Side-chain substitutions in a minibinder against a Streptomyces carrier domain-containing protein

The target is a carrier domain-containing protein from Streptomyces, possibly a single domain of it: MHTKQLTDTIIAFWERATGEDGLTPEDNFFDLGGDSLTAATILALVQREYGLEAELSLIFDNPTVEEFVESLDEKLTTAPHQGADV

The starting minibinder is: SKGLTKEERRVQMAAPLAKGGLGAILVDFYDRGLEPDDPELDKMIRRHLKGAKELEALVELIKVVIAQAMKDPEEFAKDIKAIKAARAKLAAQ

Folding the sequences together gives this model.
């Protein structure tokens, strides 16, 4: 997974979930007015796209796009996935 | 040993869950006494999500979160208590 491609995909998910456009890697989820339902929406899109275990901490602990992407990239390269979030 | 305990993680997560609809859904599920396989669960979740973006993906995620939480109902009860306390604190501000 190329980091540029992952970043572009995650920006698109954040834009879909928040209703904002023109987001950048430095944008912060909470500064955009994101609440827990918005966070869950982003994670739902990630889970469907990558088959990743859905953990709310992924976004709450990594609230900028670039932090989120870095943590997600690590999970995609090292973690079991495909709906194994139990 | 080192690392976050369940209680430390519960406290850390309660504040962001208190902000918005996911915490409300979890509390509603718990307060109704539903089981994860209750046929009314889908309807309850969708009622909370009227007008939500990415509705179908979100419903799927929330059911997974609930099923995961109910694997340990006693810990889930503590999670709910923490979310309620955080919501009350936020409302007082």
């Amino acid at each position: 997974m190329h980091t540029k491609q992952l970043t572009d995909t995650i920006i698109a998910f954040w834009e879909r979930a928040t209703g904002e456009d023109g987001l950048t890697p430095e944008d912060n989820f909470f500064d955009l007015g994101g609440d827990s339902l918005t966070a869950a929406t982003i994670l739902a899109l990630v889970q469907r796209e990558y088959g990743l275990e859905a953990e709310l901490s992924l976004i709450f602990d990594n609230p900028t796009v670039e932090e989120f992407v870095e943590s997600l990239d690590e999970k995609l390269t090292t973690a079991p996935h495909q709906g194994a979030d139990v | 040993s080192k690392g976050l305990t369940k209680e430390e993680r519960r406290v850390q997560m309660a504040a962001p869950l208190a902000k918005g609809g996911l915490g409300a859904i979890l509390v509603d599920f718990y307060d109704r006494g539903l089981e994860p396989d209750d046929p009314e669960l889908d309807k309850m979740i969708r009622r909370h999500l009227k007008g939500a973006k990415e509705l179908e993906a979100l419903v799927e995620l929330i059911k997974v979160v609930i099923a995961q939480a109910m694997k340990d109902p006693e810990e889930f009860a503590k999670d709910i208590k923490a979310i309620k306390a955080a919501r009350a604190k936020l409302a007082a501000q």

Every structure and binding outcome here is a prediction from modeled target-binder complexes, and none is measured.

The first substitution is p.Leu58Glu, and the resulting variant is predicted to bind far more loosely than the starting design. Leu58, in the binder's helix 4, rests against target Ala40. With glutamate there, the complex cannot be modeled reliably, so there are no new contacts to read. The likely trouble is the cost of burying a charge against a methyl group that offers nothing in place of water. The starting design remains the running best.

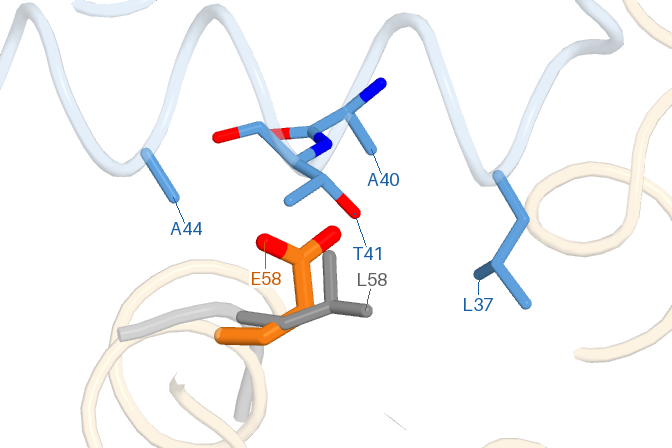
The p.Leu58Glu variant is laid onto the earlier design's pose, with the old side chain gray, the new one orange, and target Leu37, Ala40, Thr41 and Ala44 blue. Only one of the repeated predictions is pictured each time, with dashes for its possible hydrogen bonds; the text goes by what most predictions agree on, which may be fewer bonds.

Here p.Glu54Met lowers predicted binding and is not kept. Glu54, in a binder loop, forms a salt bridge with target Arg16 and lies against target Thr41 and Leu45. Methionine preserves the packing but has no charge to pair with the arginine. Nearby, binder Ala57 loses touch with target Ala44, and binder Glu60 loses its salt bridge to target Arg48. Packing alone seems a poor replacement for the charge pairing.

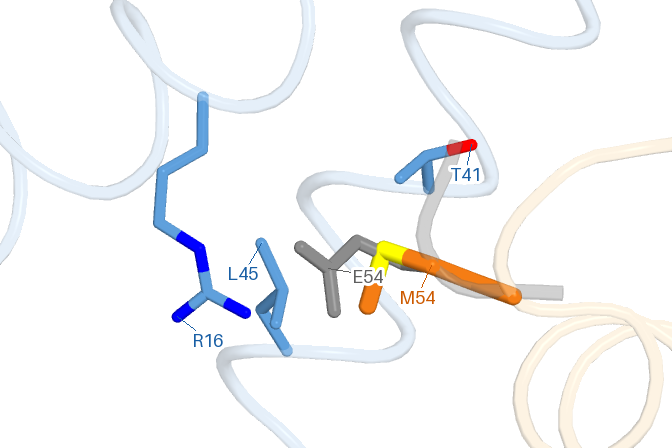
The p.Glu54Met substitution is shown with target Arg16, Thr41 and Leu45.

Now, when it comes to p.Leu61Val, modeled binding stays about where it was. Leu61, in binder helix 4, sits against target Ala40, Leu43 and Ala44. Valine keeps the alanines and trades Leu43 for target Gln47 and Ala54, while binder Gln68 gains a hydrogen bond to the Ala54 backbone. The gains and losses plausibly cancel, and the running best keeps its leucine.

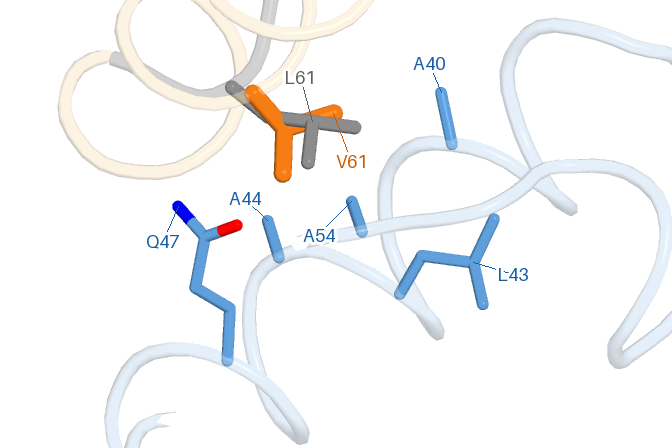
The p.Leu61Val substitution is shown with target Ala40, Leu43, Ala44, Gln47 and Ala54.

Next is p.Leu17Glu, predicted to be far looser than the running best. Leu17, in binder helix 1, only grazes target Ser36, Leu56 and Phe60. Glutamate still brushes Ser36 and Leu56, but binder Lys19 loses a backbone hydrogen bond to Ser36. That is a small change for so large a penalty. Possibly the charge is poorly tolerated beside a nonpolar surface, or it disturbs the binder's own packing. The leucine stays.

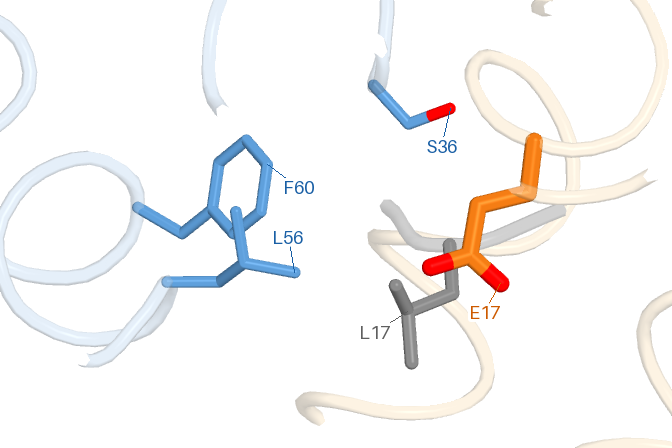
The p.Leu17Glu substitution is shown with target Ser36, Leu56 and Phe60.

With p.Lys71Met, the resulting binder is expected to hold the target about as tightly as the running best. Neither side chain makes a lasting target contact from this spot in binder helix 4, which probably explains why removing the charge matters so little. The substitution is not carried forward.

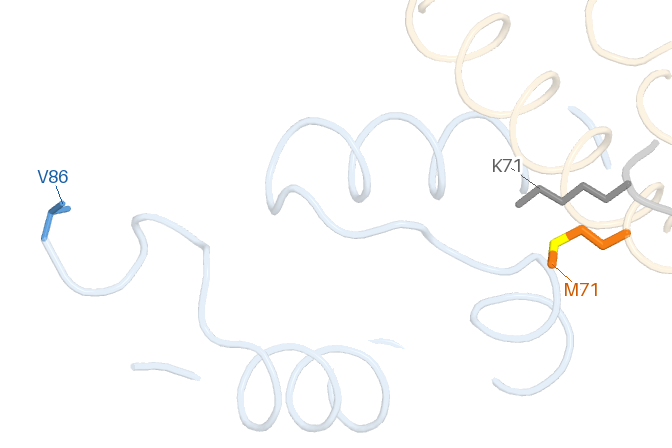
The p.Lys71Met substitution is shown with target Val86.

Here p.Ala57Ile reduces computed binding. Ala57, in binder helix 4, fits against target Ala44 and Arg48. Isoleucine keeps Ala44 but meets target Leu45 in place of Arg48, and the salt bridge from binder Glu60 to that arginine disappears. The branched side chain may disturb the arginine's placement, costing more than the extra hydrophobic surface returns. Alanine is retained.

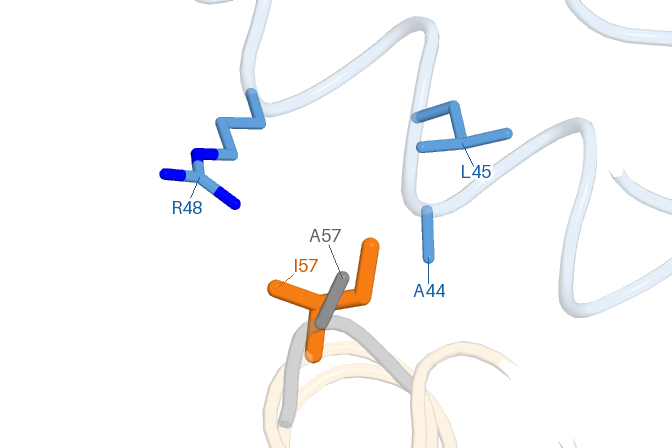
The p.Ala57Ile substitution is shown with target Ala44, Leu45 and Arg48.

As for p.Gln12Arg, predicted binding gets better, and this variant becomes the running best. Gln12, in binder helix 1, has only a glancing contact with target Asp61, and arginine settles on no target residue at all, so the contacts do not explain the gain. Longer-range attraction to this acidic target is one possibility.

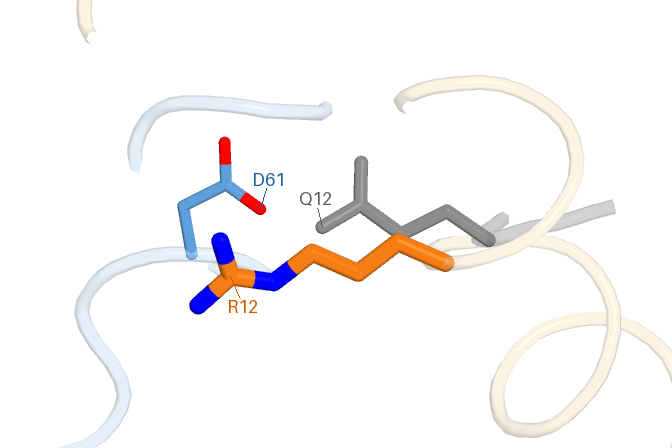
The p.Gln12Arg substitution is shown with target Asp61.

Next is p.Arg12Lys, predicted to be about level with the running best. Where the binder's arginine has no persistent partner, lysine lightly brushes target Phe60 and Asp61. The tie fits the idea that positive charge matters more here than the exact shape of the side chain. Arg12 stays.

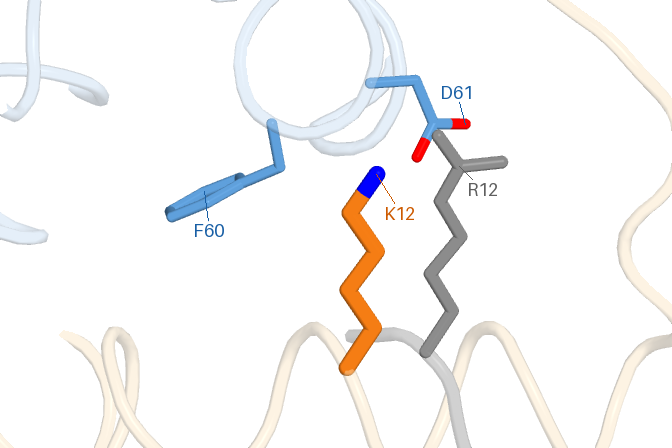
The p.Arg12Lys substitution is shown with target Phe60 and Asp61.

The variant carrying p.Glu54Asp is modeled as roughly as tight a binder as the running best. The shorter acid in the binder loop keeps the salt bridge with target Arg16 and the contact with target Thr41, though it no longer reaches target Leu45. Binder Lys19 also gains a backbone-to-backbone hydrogen bond with target Ser36. Set beside the methionine result, this suggests that the negative charge counts for more than the Leu45 contact. The running best keeps Glu54.

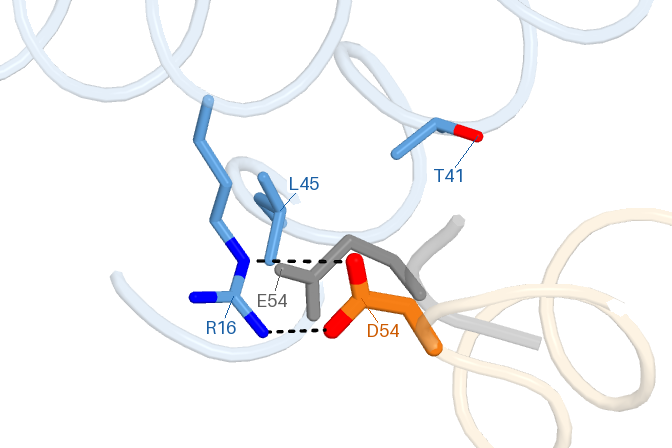
The p.Glu54Asp substitution is shown with target Arg16, Thr41 and Leu45.

Here p.Leu22Asn sharply lowers predicted binding and is dropped. Leu22, in binder helix 2, lies against target Ser36 and Leu56 and makes a backbone hydrogen bond to Ser36. The asparagine variant gives no trustworthy arrangement of the complex. Asparagine has the same backbone groups, so the likely loss is the nonpolar side chain that seats this part of the binder on the target.

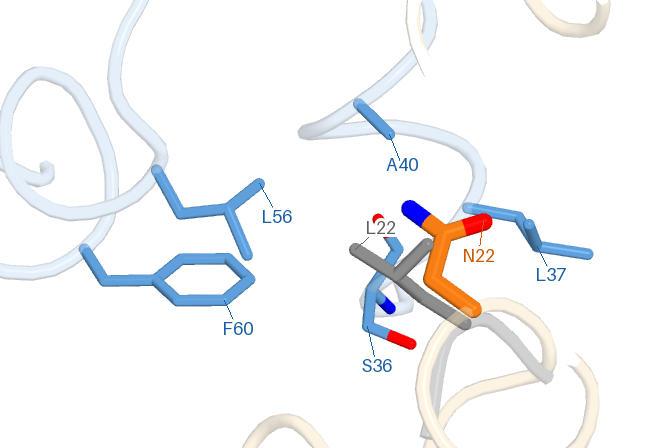
The p.Leu22Asn variant is laid onto the earlier design's pose beside target Ser36, Leu37, Ala40, Leu56 and Phe60.

When it comes to p.Ala57Ser, modeled binding gets worse, so alanine again stays. Serine keeps this helix 4 position in touch with target Ala44 but loses target Arg48, and binder Glu60 once more loses its salt bridge to that arginine. A bulky nonpolar residue and a small polar one thus give up the same interactions, which suggests that the site suits a side chain that is both small and nonpolar.

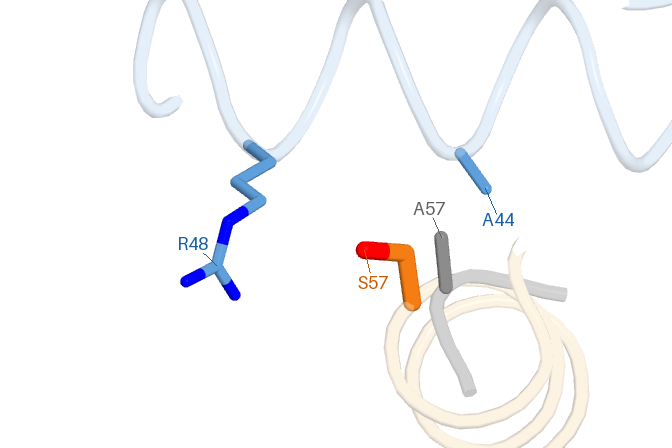
The p.Ala57Ser substitution is shown with target Ala44 and Arg48.

On to p.Gln68Tyr, which is computed to be far looser than the running best and is not kept. In the running best, Gln68 of binder helix 4 forms a hydrogen bond with target Glu53, whereas tyrosine finds no stable partner on the target. A flexible amide can presumably reach the carboxylate where a rigid ring cannot, although that bond may not account for the whole drop.

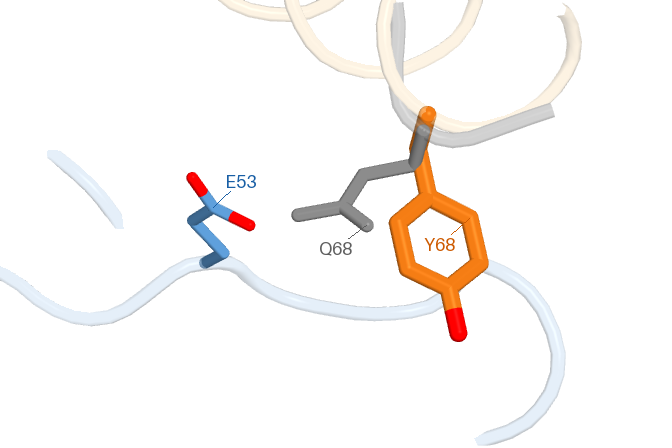
The p.Gln68Tyr substitution is shown with target Glu53.

With p.Leu61Tyr, the resulting binder is predicted to be tighter than the running best and takes its place. Tyrosine keeps leucine's contacts with target Ala40, Leu43 and Ala44, extends to target Gln47 and Ala54, and hydrogen bonds to the Ala54 backbone. Binder Val65 loses its contact with target Leu56. A ring that covers the nonpolar patch, tipped by a hydroxyl that can meet the backbone, apparently outweighs that loss.

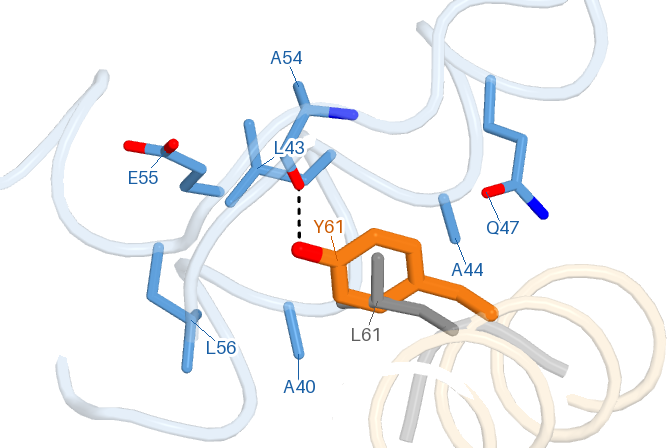
The p.Leu61Tyr substitution is shown with target residues including Ala40, Leu43, Ala44, Gln47 and Ala54.

Here p.Arg9Phe weakens predicted binding. In the running best, Arg9 of binder helix 1 forms a salt bridge with target Asp61 and both touches and hydrogen bonds to target Ser57. Phenylalanine lies against target Leu56, Ser57 and Phe60 but can make neither polar interaction. The added packing seems to be worth less than what it replaces, and Arg9 stays.

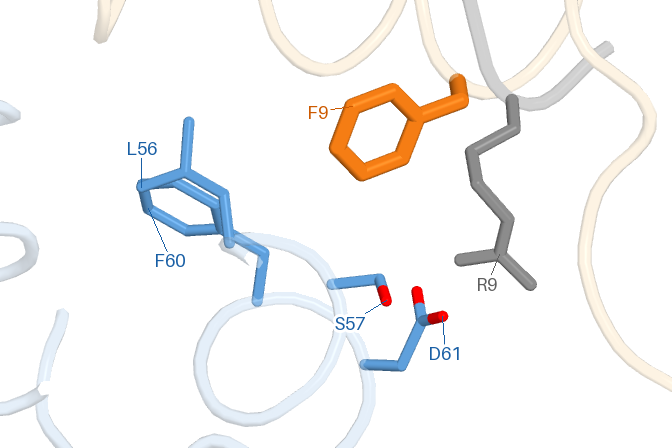
The p.Arg9Phe substitution is shown with target Leu56, Ser57, Phe60 and Asp61.

Turning to p.Tyr61Thr, computed binding gets much worse. Of the broad patch that the binder's tyrosine covers, threonine touches only target Ala44, and binder Ala57 loses its own contact with that residue. Binder Leu17 now meets target Phe60, and binder Gln68 takes over the hydrogen bond to the target Ala54 backbone, but these do not compensate. Threonine is probably too short and polar to cover the site, so the tyrosine is kept.

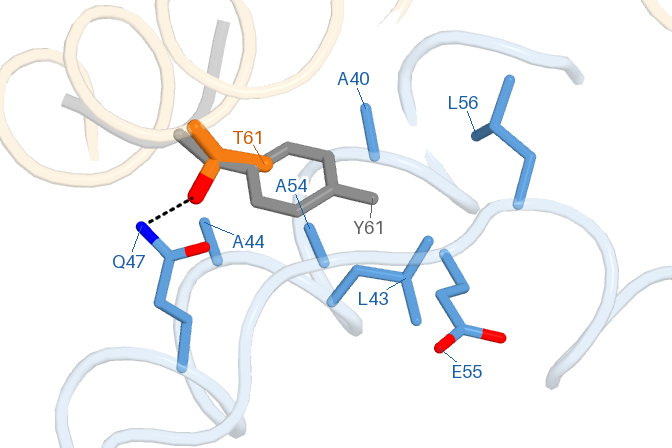
The p.Tyr61Thr substitution is shown with target residues including Ala40, Leu43, Ala44, Gln47 and Ala54.

Next is p.Tyr61Met, predicted to be far looser than the running best. Methionine reaches target Leu43 and Ala44 but gives up Ala40, Gln47 and Ala54, along with the backbone hydrogen bond. Binder Ala57 again parts from target Ala44. Length and hydrophobicity alone do not seem to match tyrosine, though these variants do not separate the value of its ring from that of its hydroxyl. Tyr61 stays.

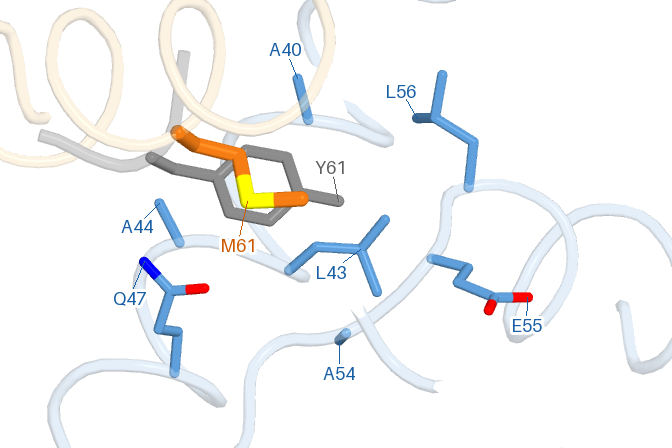
The p.Tyr61Met substitution is shown with target residues including Ala40, Leu43, Ala44, Gln47 and Ala54.

The variant carrying p.Glu54Lys is expected to be a looser binder than the running best and is set aside. Reversing the charge in this binder loop removes the salt bridge to target Arg16 and the packing against target Thr41 and Leu45, with nothing lasting in their place. The bridge from binder Glu60 to target Arg48 goes too. Repulsion from Arg16 is a reasonable inference, and of the replacements tried here only the acidic one holds predicted binding level.

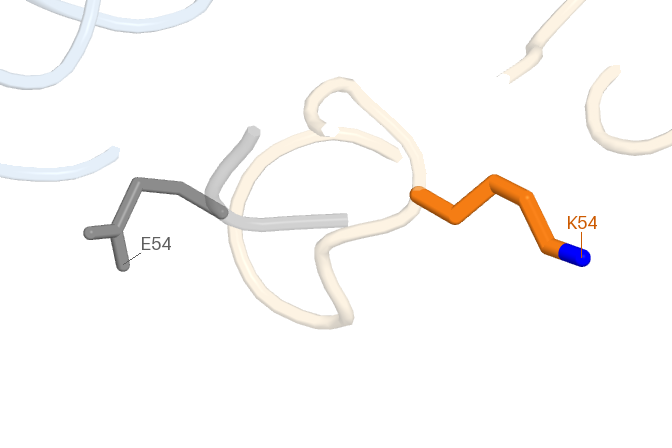
The p.Glu54Lys substitution is shown with the old binder laid onto the new pose and no target residue near enough to draw.

Here p.Pro16Phe raises predicted binding, and the variant becomes the running best. Pro16, in binder helix 1, contacts only target Phe60. Phenylalanine keeps that contact and spreads across target Phe29, Phe30, Asp35, Ser36 and Ala39, while binder Arg12 now settles against Phe60. The ring probably fills an aromatic pocket that proline leaves largely empty. Removing a proline may also steady the helix, and this variant cannot tell those effects apart.

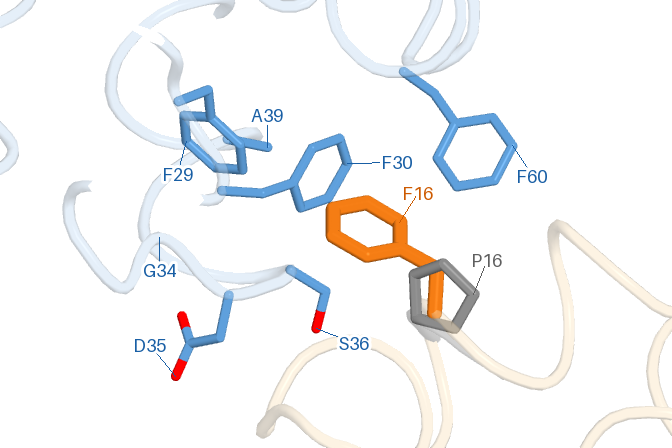
The p.Pro16Phe substitution is shown with target Phe29, Phe30, Gly34, Asp35, Ser36, Ala39 and Phe60.

As for p.Glu56Asp, modeled binding stays about where it was. From this position in binder helix 4, either acid only skims target Arg48. Shortening a peripheral side chain while keeping its charge presumably changes little, and Glu56 is retained.

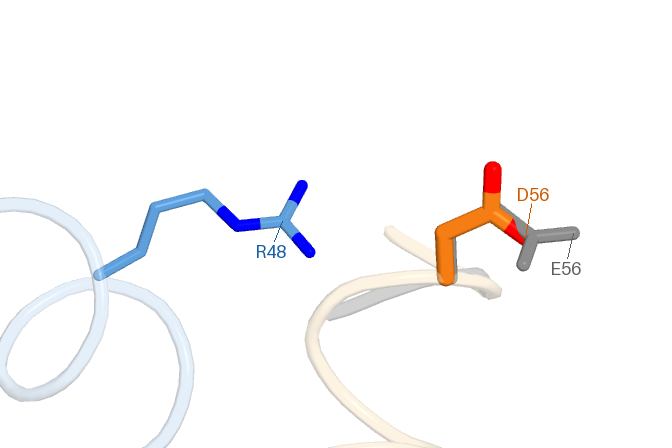
The p.Glu56Asp substitution is shown with target Arg48.

The overall best design carries p.Gln12Arg, p.Pro16Phe and p.Leu61Tyr. It is predicted to bind far better than the starting design, and its interface is modeled with confidence.

Its sequence is: SKGLTKEERRVRMAAFLAKGGLGAILVDFYDRGLEPDDPELDKMIRRHLKGAKELEALVEYIKVVIAQAMKDPEEFAKDIKAIKAARAKLAAQ

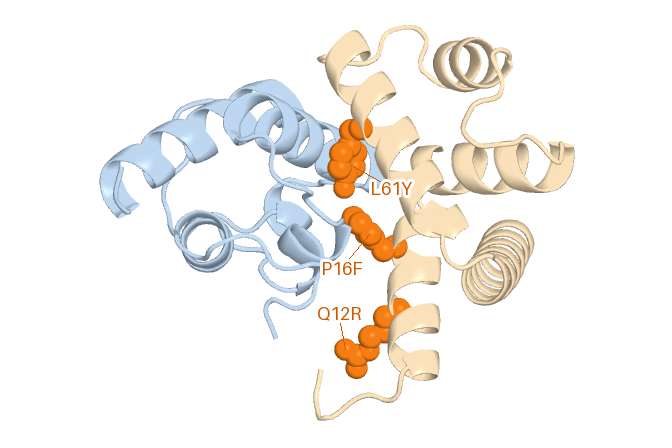
The whole final complex is shown with the target pale blue, the binder pale orange, and the side chains that differ from the start as orange spheres.

For this target, the predictions favor a nonpolar center anchored by aromatic side chains. Binder position 16 does well with phenylalanine among target Phe29, Phe30 and Phe60. Position 61 does best, among the residues tried, with tyrosine covering target Ala40, Leu43 and Ala44 and bonding to the Ala54 backbone. The binder's leucines at 17, 22 and 58 are worth keeping, since the polar or charged replacement tried at each carries a large predicted penalty. Binder position 57 favors alanine, apparently because it lets binder Glu60 pair with target Arg48.

Around that center, the predictions favor matched polar partners: arginine at binder position 9 for target Asp61, either acid at 54 for target Arg16, and glutamine at 68 for target Glu53. A positive residue at 12 is also favored, for less certain reasons, while 56 and 71 tolerate the substitutions tried. The predictions argue against putting polar groups in place of the central leucines, giving up the tyrosine at 61, adding bulk or polarity at 57, and trading an existing salt bridge or hydrogen bond for hydrophobic bulk alone.